User: What is the target?

Reply: A response regulatory domain-containing protein from an unclassified Gemmatimonadota bacterium.

User: Here is its sequence: MGKRVLLVTADLLFRSKLAAVVAAAGGEVTRDEATCDLAVLELPGPAADRVGELVRRRVPVLAFGSHVRPEALRAAREAGATAVPNSQVETRLRELLNG

And the starting nanobody, numbered sequentially rather than by an antibody scheme: QVQLVESGGGLVQPGGSLRLSCVDSRSIFSLNVVNWYRQAPGKERELVAALMIGGAAHYADSVKGRFTISRDNAKNTVYLQMRDLKPEDTAVYYCNLRVLSTRLPDPWGQGTQVTVSS

The two are predicted to dock like this:
């Protein structure tokens, strides 16, 4: 059974790289927030407002964003997400899905 | 493979407290959702508490305000602190990981009995 990963990013390179990580782990990318097993969200952006709701529904959240603007990462952590700098998101997603 | 070991159950009077422990030898609690479930005789297993990978905690309404889930990463242990225990809390308590990896089944412990009785 593959895991369904909600992937929300406006950056085409991040989307391509992270989708490849999901596929290599045997999962699938979904647009359906209601049925995902994990949400991977770029910060800042419209998905940032969804962290609290996802966490309340017991959906794990991996958020990522620029390390030079730490306030978005901190806010996501306070809402219940795991938040990492852009440079770490691929590695962290691989850890979560493989380990 | 991941093996989970629960401990800390026992017989306690109403109003009493117990702290349950769940130990995982592979140190992967921070990578996975950790749940405590309970099952009373003749009833379905129910979620009692969950600890998300980011540290947010969730509780069943019946235990909210009385139970606290927490994690000690240095000891690779998740706790369920139970206070103000009631007879309806009597059950076998199980810890479980909701594993994000597609290569592993969700591991369960064998459970620890909590009995609340005069």

Where is the site?

Reply: It spans the target's V55 to P60, its C-terminal end around L96, and nearby K3, A25 and L38. All structures and binding effects here come from computation, not measurement. Each mutant is compared with the parent, the best design so far.

User: The binder's L104, in CDR3, has no steady target contact. If I introduce L104Y, does binding go down?

Reply: No, predicted binding goes up, and this becomes the parent. Tyrosine hydrogen-bonds to the target's G99 backbone, which may anchor the loop. Binder L31 gains contacts, while S101 and T102 lose some.

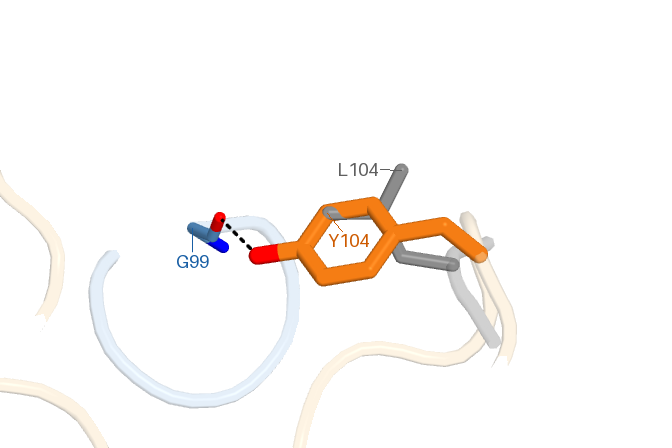
L104Y near target G99, with the old side chain gray, the new one orange and target residues blue. Throughout, dashed lines are the polar contacts of just the one model drawn; the discussion ignores those that don't recur across predictions.

User: CDR1's L31 now packs against target E95, L96 and G99. Is L31F/Y104L, which also removes that tyrosine, deleterious to binding?

Reply: Yes, severely: no reliable complex is predicted. The starting design accommodates L104, so phenylalanine is the likelier problem, perhaps through bulk.

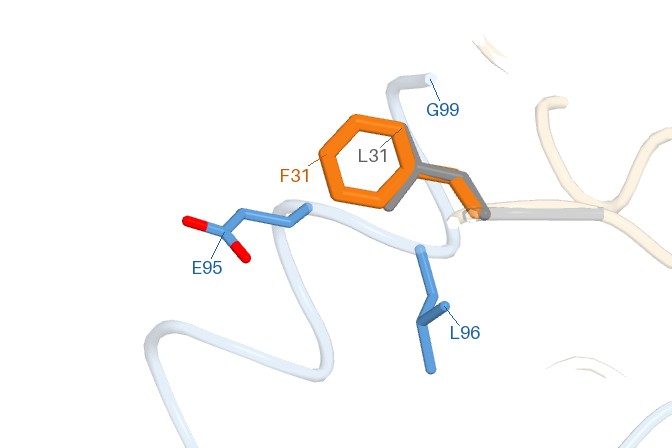
L31F beside target E95, L96 and G99.

User: CDR3's S101 rests against target N98. Would S101D make the binder better?

Reply: Probably not; it looks far worse, with no dependable pose. A negative charge may sit poorly among the backbone carbonyls at the target's C-terminus.

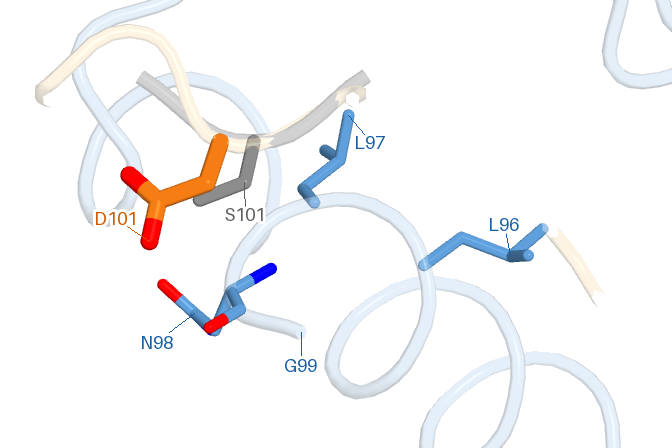
S101D overlaid on the parent's pose, near target L96 to G99.

User: CDR1's V33 touches target P60. CDR3's R98 hydrogen-bonds to the backbone of target R58, despite their like charges. Does V33I/R98E lower binding?

Reply: Yes, predicted binding drops sharply, leaving no trustworthy pose. Glutamate offers an opposite charge but cannot donate that hydrogen bond. Isoleucine may share the blame.

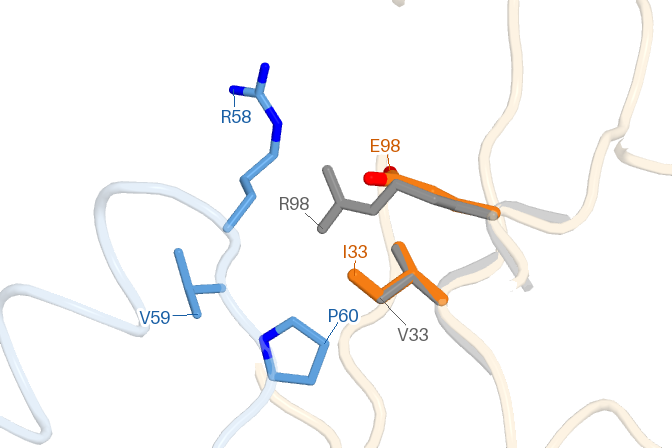
V33I/R98E overlaid on the parent's pose, near target R58, V59 and P60.

User: CDR3's T102 touches target G2 and bonds to the A25 backbone. Is changing it along with L31, in L31E/T102Y, deleterious?

Reply: Yes, strongly; the modelled placement becomes uncertain. Charge beside target L96 or a bulky ring near A25 could be responsible.

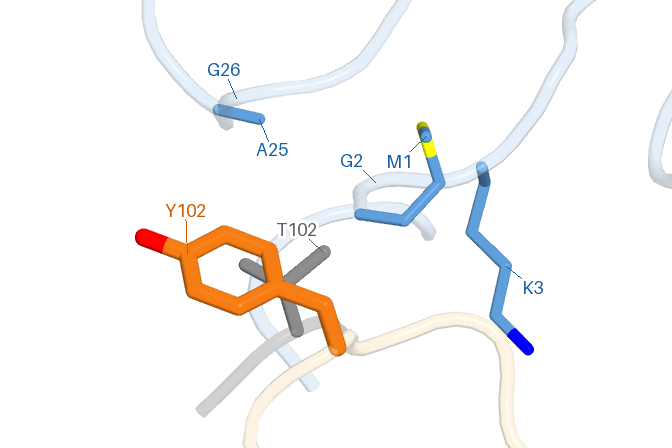
T102Y near target G2, K3 and A25.

User: Would R98H alone, replacing the arginine that bonds to target R58, improve the binder?

Reply: Probably not; it looks much worse, without a credible pose. Histidine may be too short to reach that backbone, suggesting the bond matters more than the charge repulsion.

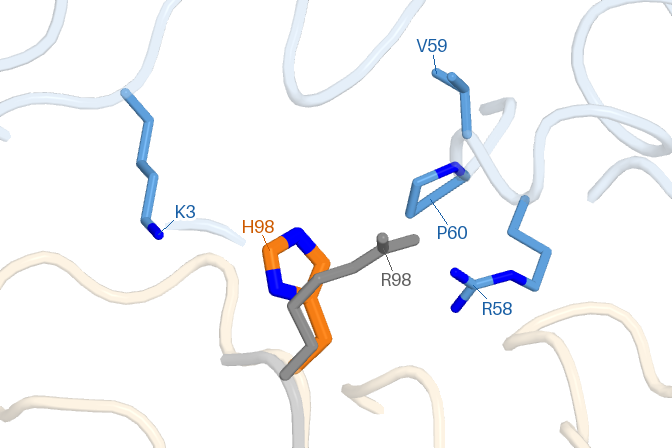
R98H near target R58, V59 and P60.

User: CDR2's I53 packs against target P60 and L96, and CDR3's R103 against N98, bonding to its backbone. With I53Q/R103K, does binding go down?

Reply: No, it is predicted to rise, and both mutations carry forward. Q53 retains only P60, K103 keeps the packing without the bond, and binder V33 loses its P60 contact. These losses don't explain the gain.

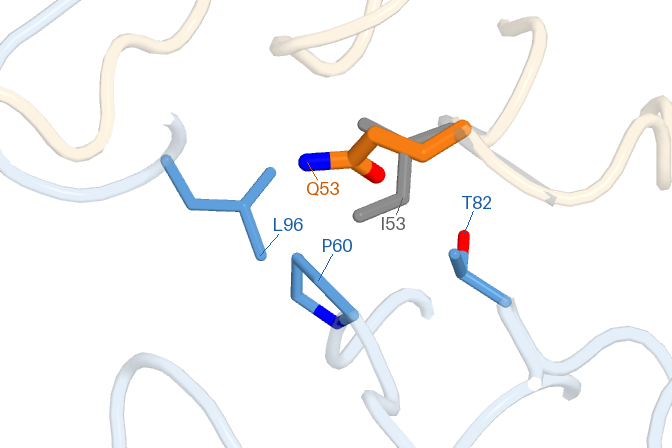
I53Q near target P60, T82 and L96.

User: CDR2's M52 lies against target R58, V59 and P60, while Y104 now only grazes G99. Is M52Q/Y104S deleterious?

Reply: Yes, heavily so in the prediction, which finds no firm pose. Glutamine may fit this spot poorly, or tyrosine may support CDR3; the pair leaves that open.

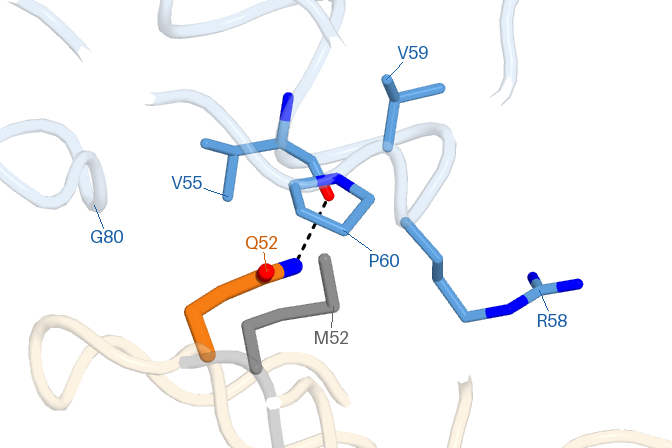
M52Q near target R58, V59 and P60.

User: CDR2's H58 touches target V55 and R58, bonding to the V55 backbone, and T102 still bonds to A25. Would H58Y/T102L be an improvement?

Reply: Probably not; it looks far worse, with no convincing complex. Tyrosine could crowd the target's helix, and leucine gives up a hydroxyl, but neither is tested alone.

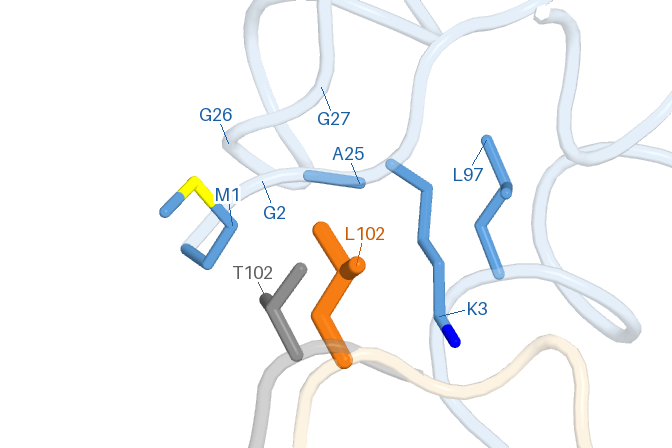
T102L near target G2, K3, A25 and L97.

User: CDR3's L100 packs against target L38 and L96. If I change it together with M52 and H58, in M52S/H58M/L100M, does binding fall?

Reply: No, predicted binding increases, making this the parent. S52 bonds to the target's G80 backbone, M58 lies along V55, R56 and R58, and M100 adds P60 to leucine's contacts. Binder V33 and N35 also engage target R58. A smaller residue and two flexible ones may permit closer seating, though the credit can't be divided.

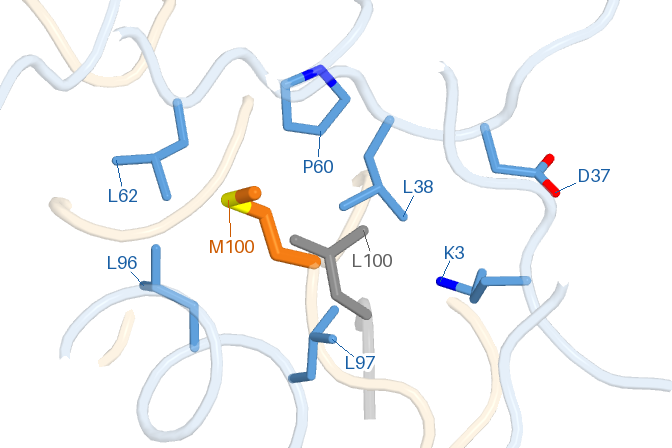
L100M among target L38, P60 and L96.

User: R98 now bonds to the target's R57 and R58 backbone, S101 to the backbone at K3, L96, L97 and G99, and K103 to N98. Is R98E/S101Y/K103T deleterious?

Reply: Yes, it is predicted to be very damaging, and the pose becomes unreliable. Disturbing three hydrogen-bonding residues together plausibly unmoors CDR3.

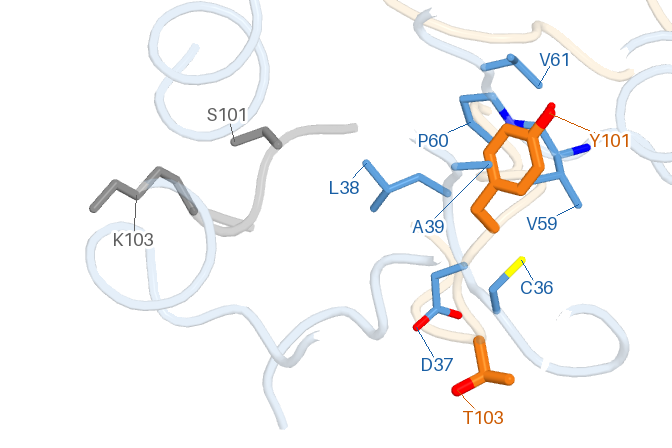
S101Y/K103T overlaid on the parent's pose, with target D37, L38 and P60.

User: CDR1's N35 bonds to target R58. T102 touches target K3 and L97 and bonds to the A25 and L97 backbone. Would N35Q/T102L help?

Reply: Probably, yes; it looks better and becomes the parent. Q35 keeps the R58 bond. L102 trades threonine's side-chain bonds for packing against K3, A25 and L97, retaining the backbone link to L97. So T102L's earlier poor showing may reflect H58Y or the different parent.

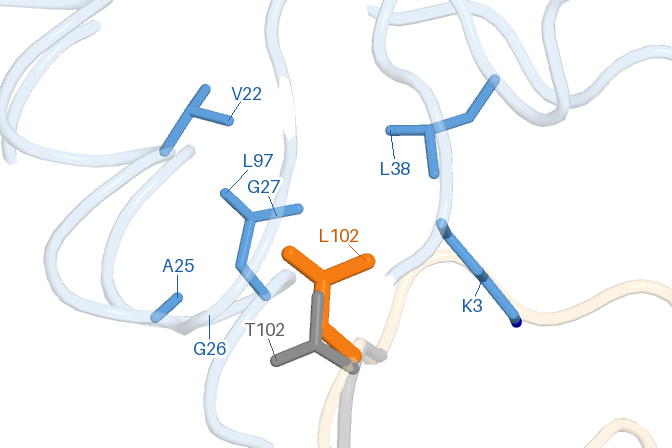
T102L among target K3, A25 and L97.

User: Q35 and R98 both bond to target R58. If I introduce Q35E/R98E, does binding go down?

Reply: Yes, predicted binding plunges, and no pose is dependable. Any attraction to that arginine apparently cannot make up for losing R98's backbone bonds, and two neighbouring acids may repel each other.

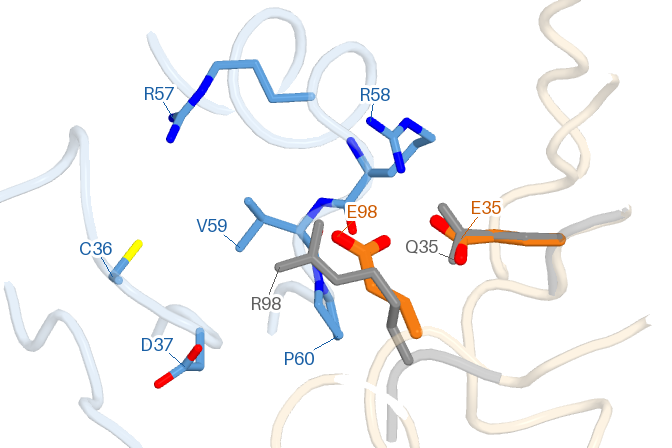
Q35E/R98E overlaid on the parent's pose, near target D37, R57 and R58.

User: K103 bonds to target N98 and the A25 backbone. Is K103G deleterious?

Reply: Yes, markedly; the modelled complex loses any clear arrangement. Glycine removes the side chain bridging two target helices and may also loosen CDR3.

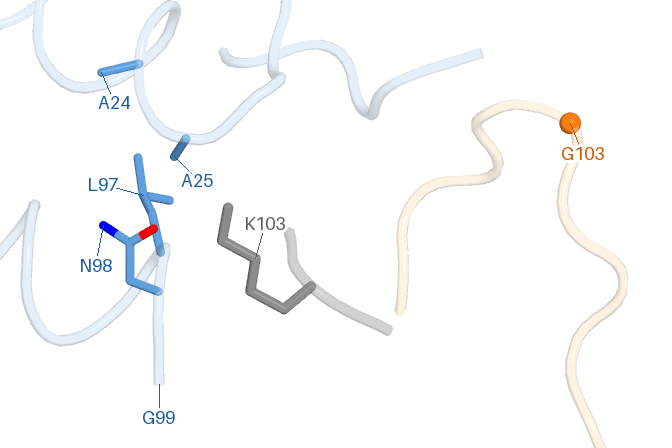
K103G overlaid on the parent's pose, near target A25 and N98.

User: CDR2's S52 and G54 both bond to the target's G80 backbone, and R98 holds R57 and R58. Would S52N/G54D/R98I make the binder better?

Reply: Probably not; it looks far worse, lacking a reliable pose. Larger residues may obstruct the approach to G80, and isoleucine cannot make arginine's hydrogen bonds.

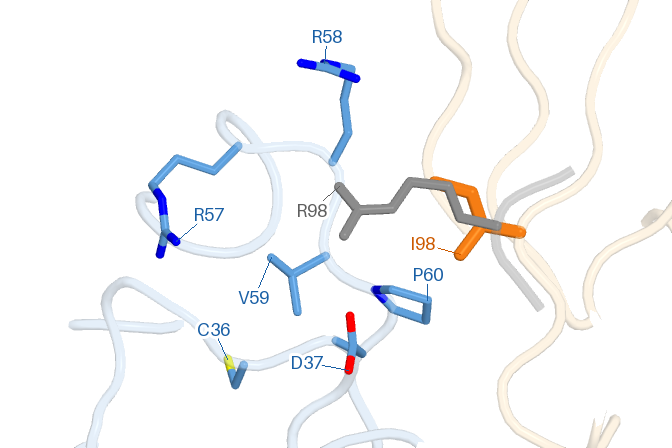
R98I overlaid on the parent's pose, near target R57, R58 and P60.

User: M100 sits among target L38, P60 and L96. Does reverting it with M100L reduce binding?

Reply: Yes, predicted binding falls steeply, with no trustworthy pose. Earlier parents accommodate leucine, so the present interface may have come to depend on methionine's longer, unbranched reach.

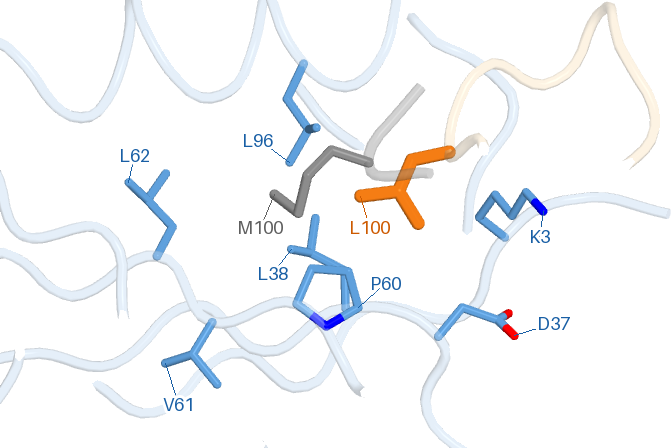
M100L among target L38, P60 and L96.

User: Q35 bonds to target R58, while Q53 now touches P60 and bonds to T82 and the V61 backbone. Is Q35N/Q53I deleterious?

Reply: Yes, the prediction is worse, though less drastically, so the parent stays. N35 still bonds to R58, but I53 merely packs against A81 and T82, and binder K103 loses its A25 bond. The missing hydrogen bonds probably contribute.

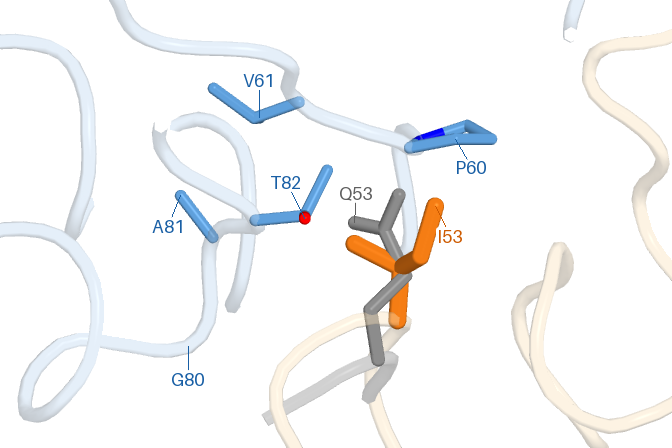
Q53I near target P60, V61, A81 and T82.

User: Which design is best overall?

Reply: The one carrying N35Q/M52S/I53Q/H58M/L100M/T102L/R103K/L104Y, predicted to be far better than the start, with a confidently modelled interface.

Its sequence is: QVQLVESGGGLVQPGGSLRLSCVDSRSIFSLNVVQWYRQAPGKERELVAALSQGGAAMYADSVKGRFTISRDNAKNTVYLQMRDLKPEDTAVYYCNLRVMSLKYPDPWGQGTQVTVSS

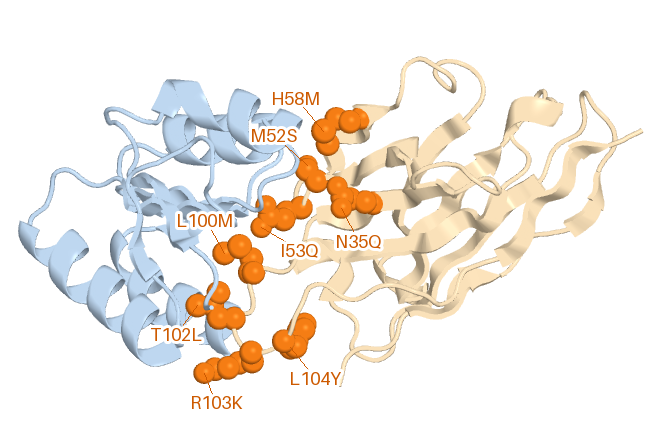
The final complex, with the target pale blue, the binder pale orange and side chains that differ from the start as orange spheres.

User: What does this target want from a binder?

Reply: The predictions favor nonpolar packing ringed by hydrogen bonds, many to the target's backbone. In CDR3, that means arginine at 98 reaching target R57 and R58, flexible methionine at 100 against L38, P60 and L96, and serine at 101 beside the C-terminus. Leucine at 102 covers target A25 and L97, and a long donor such as lysine at 103 bridges A25 and N98. Tyrosine at 104 helps early, though it has no steady final contact.

With less certainty, since these arrive in combination, they favor small S52 and G54 beside target G80, polar Q53 toward V61 and T82, and Q35 and M58 around the target's R58. They argue against an acid at binder position 101, a ring at 31, glycine at 103 and leucine at 100 in the final setting. Every mutant replacing binder R98 is predicted to fare far worse, so a nearby like charge is not reason enough to remove it.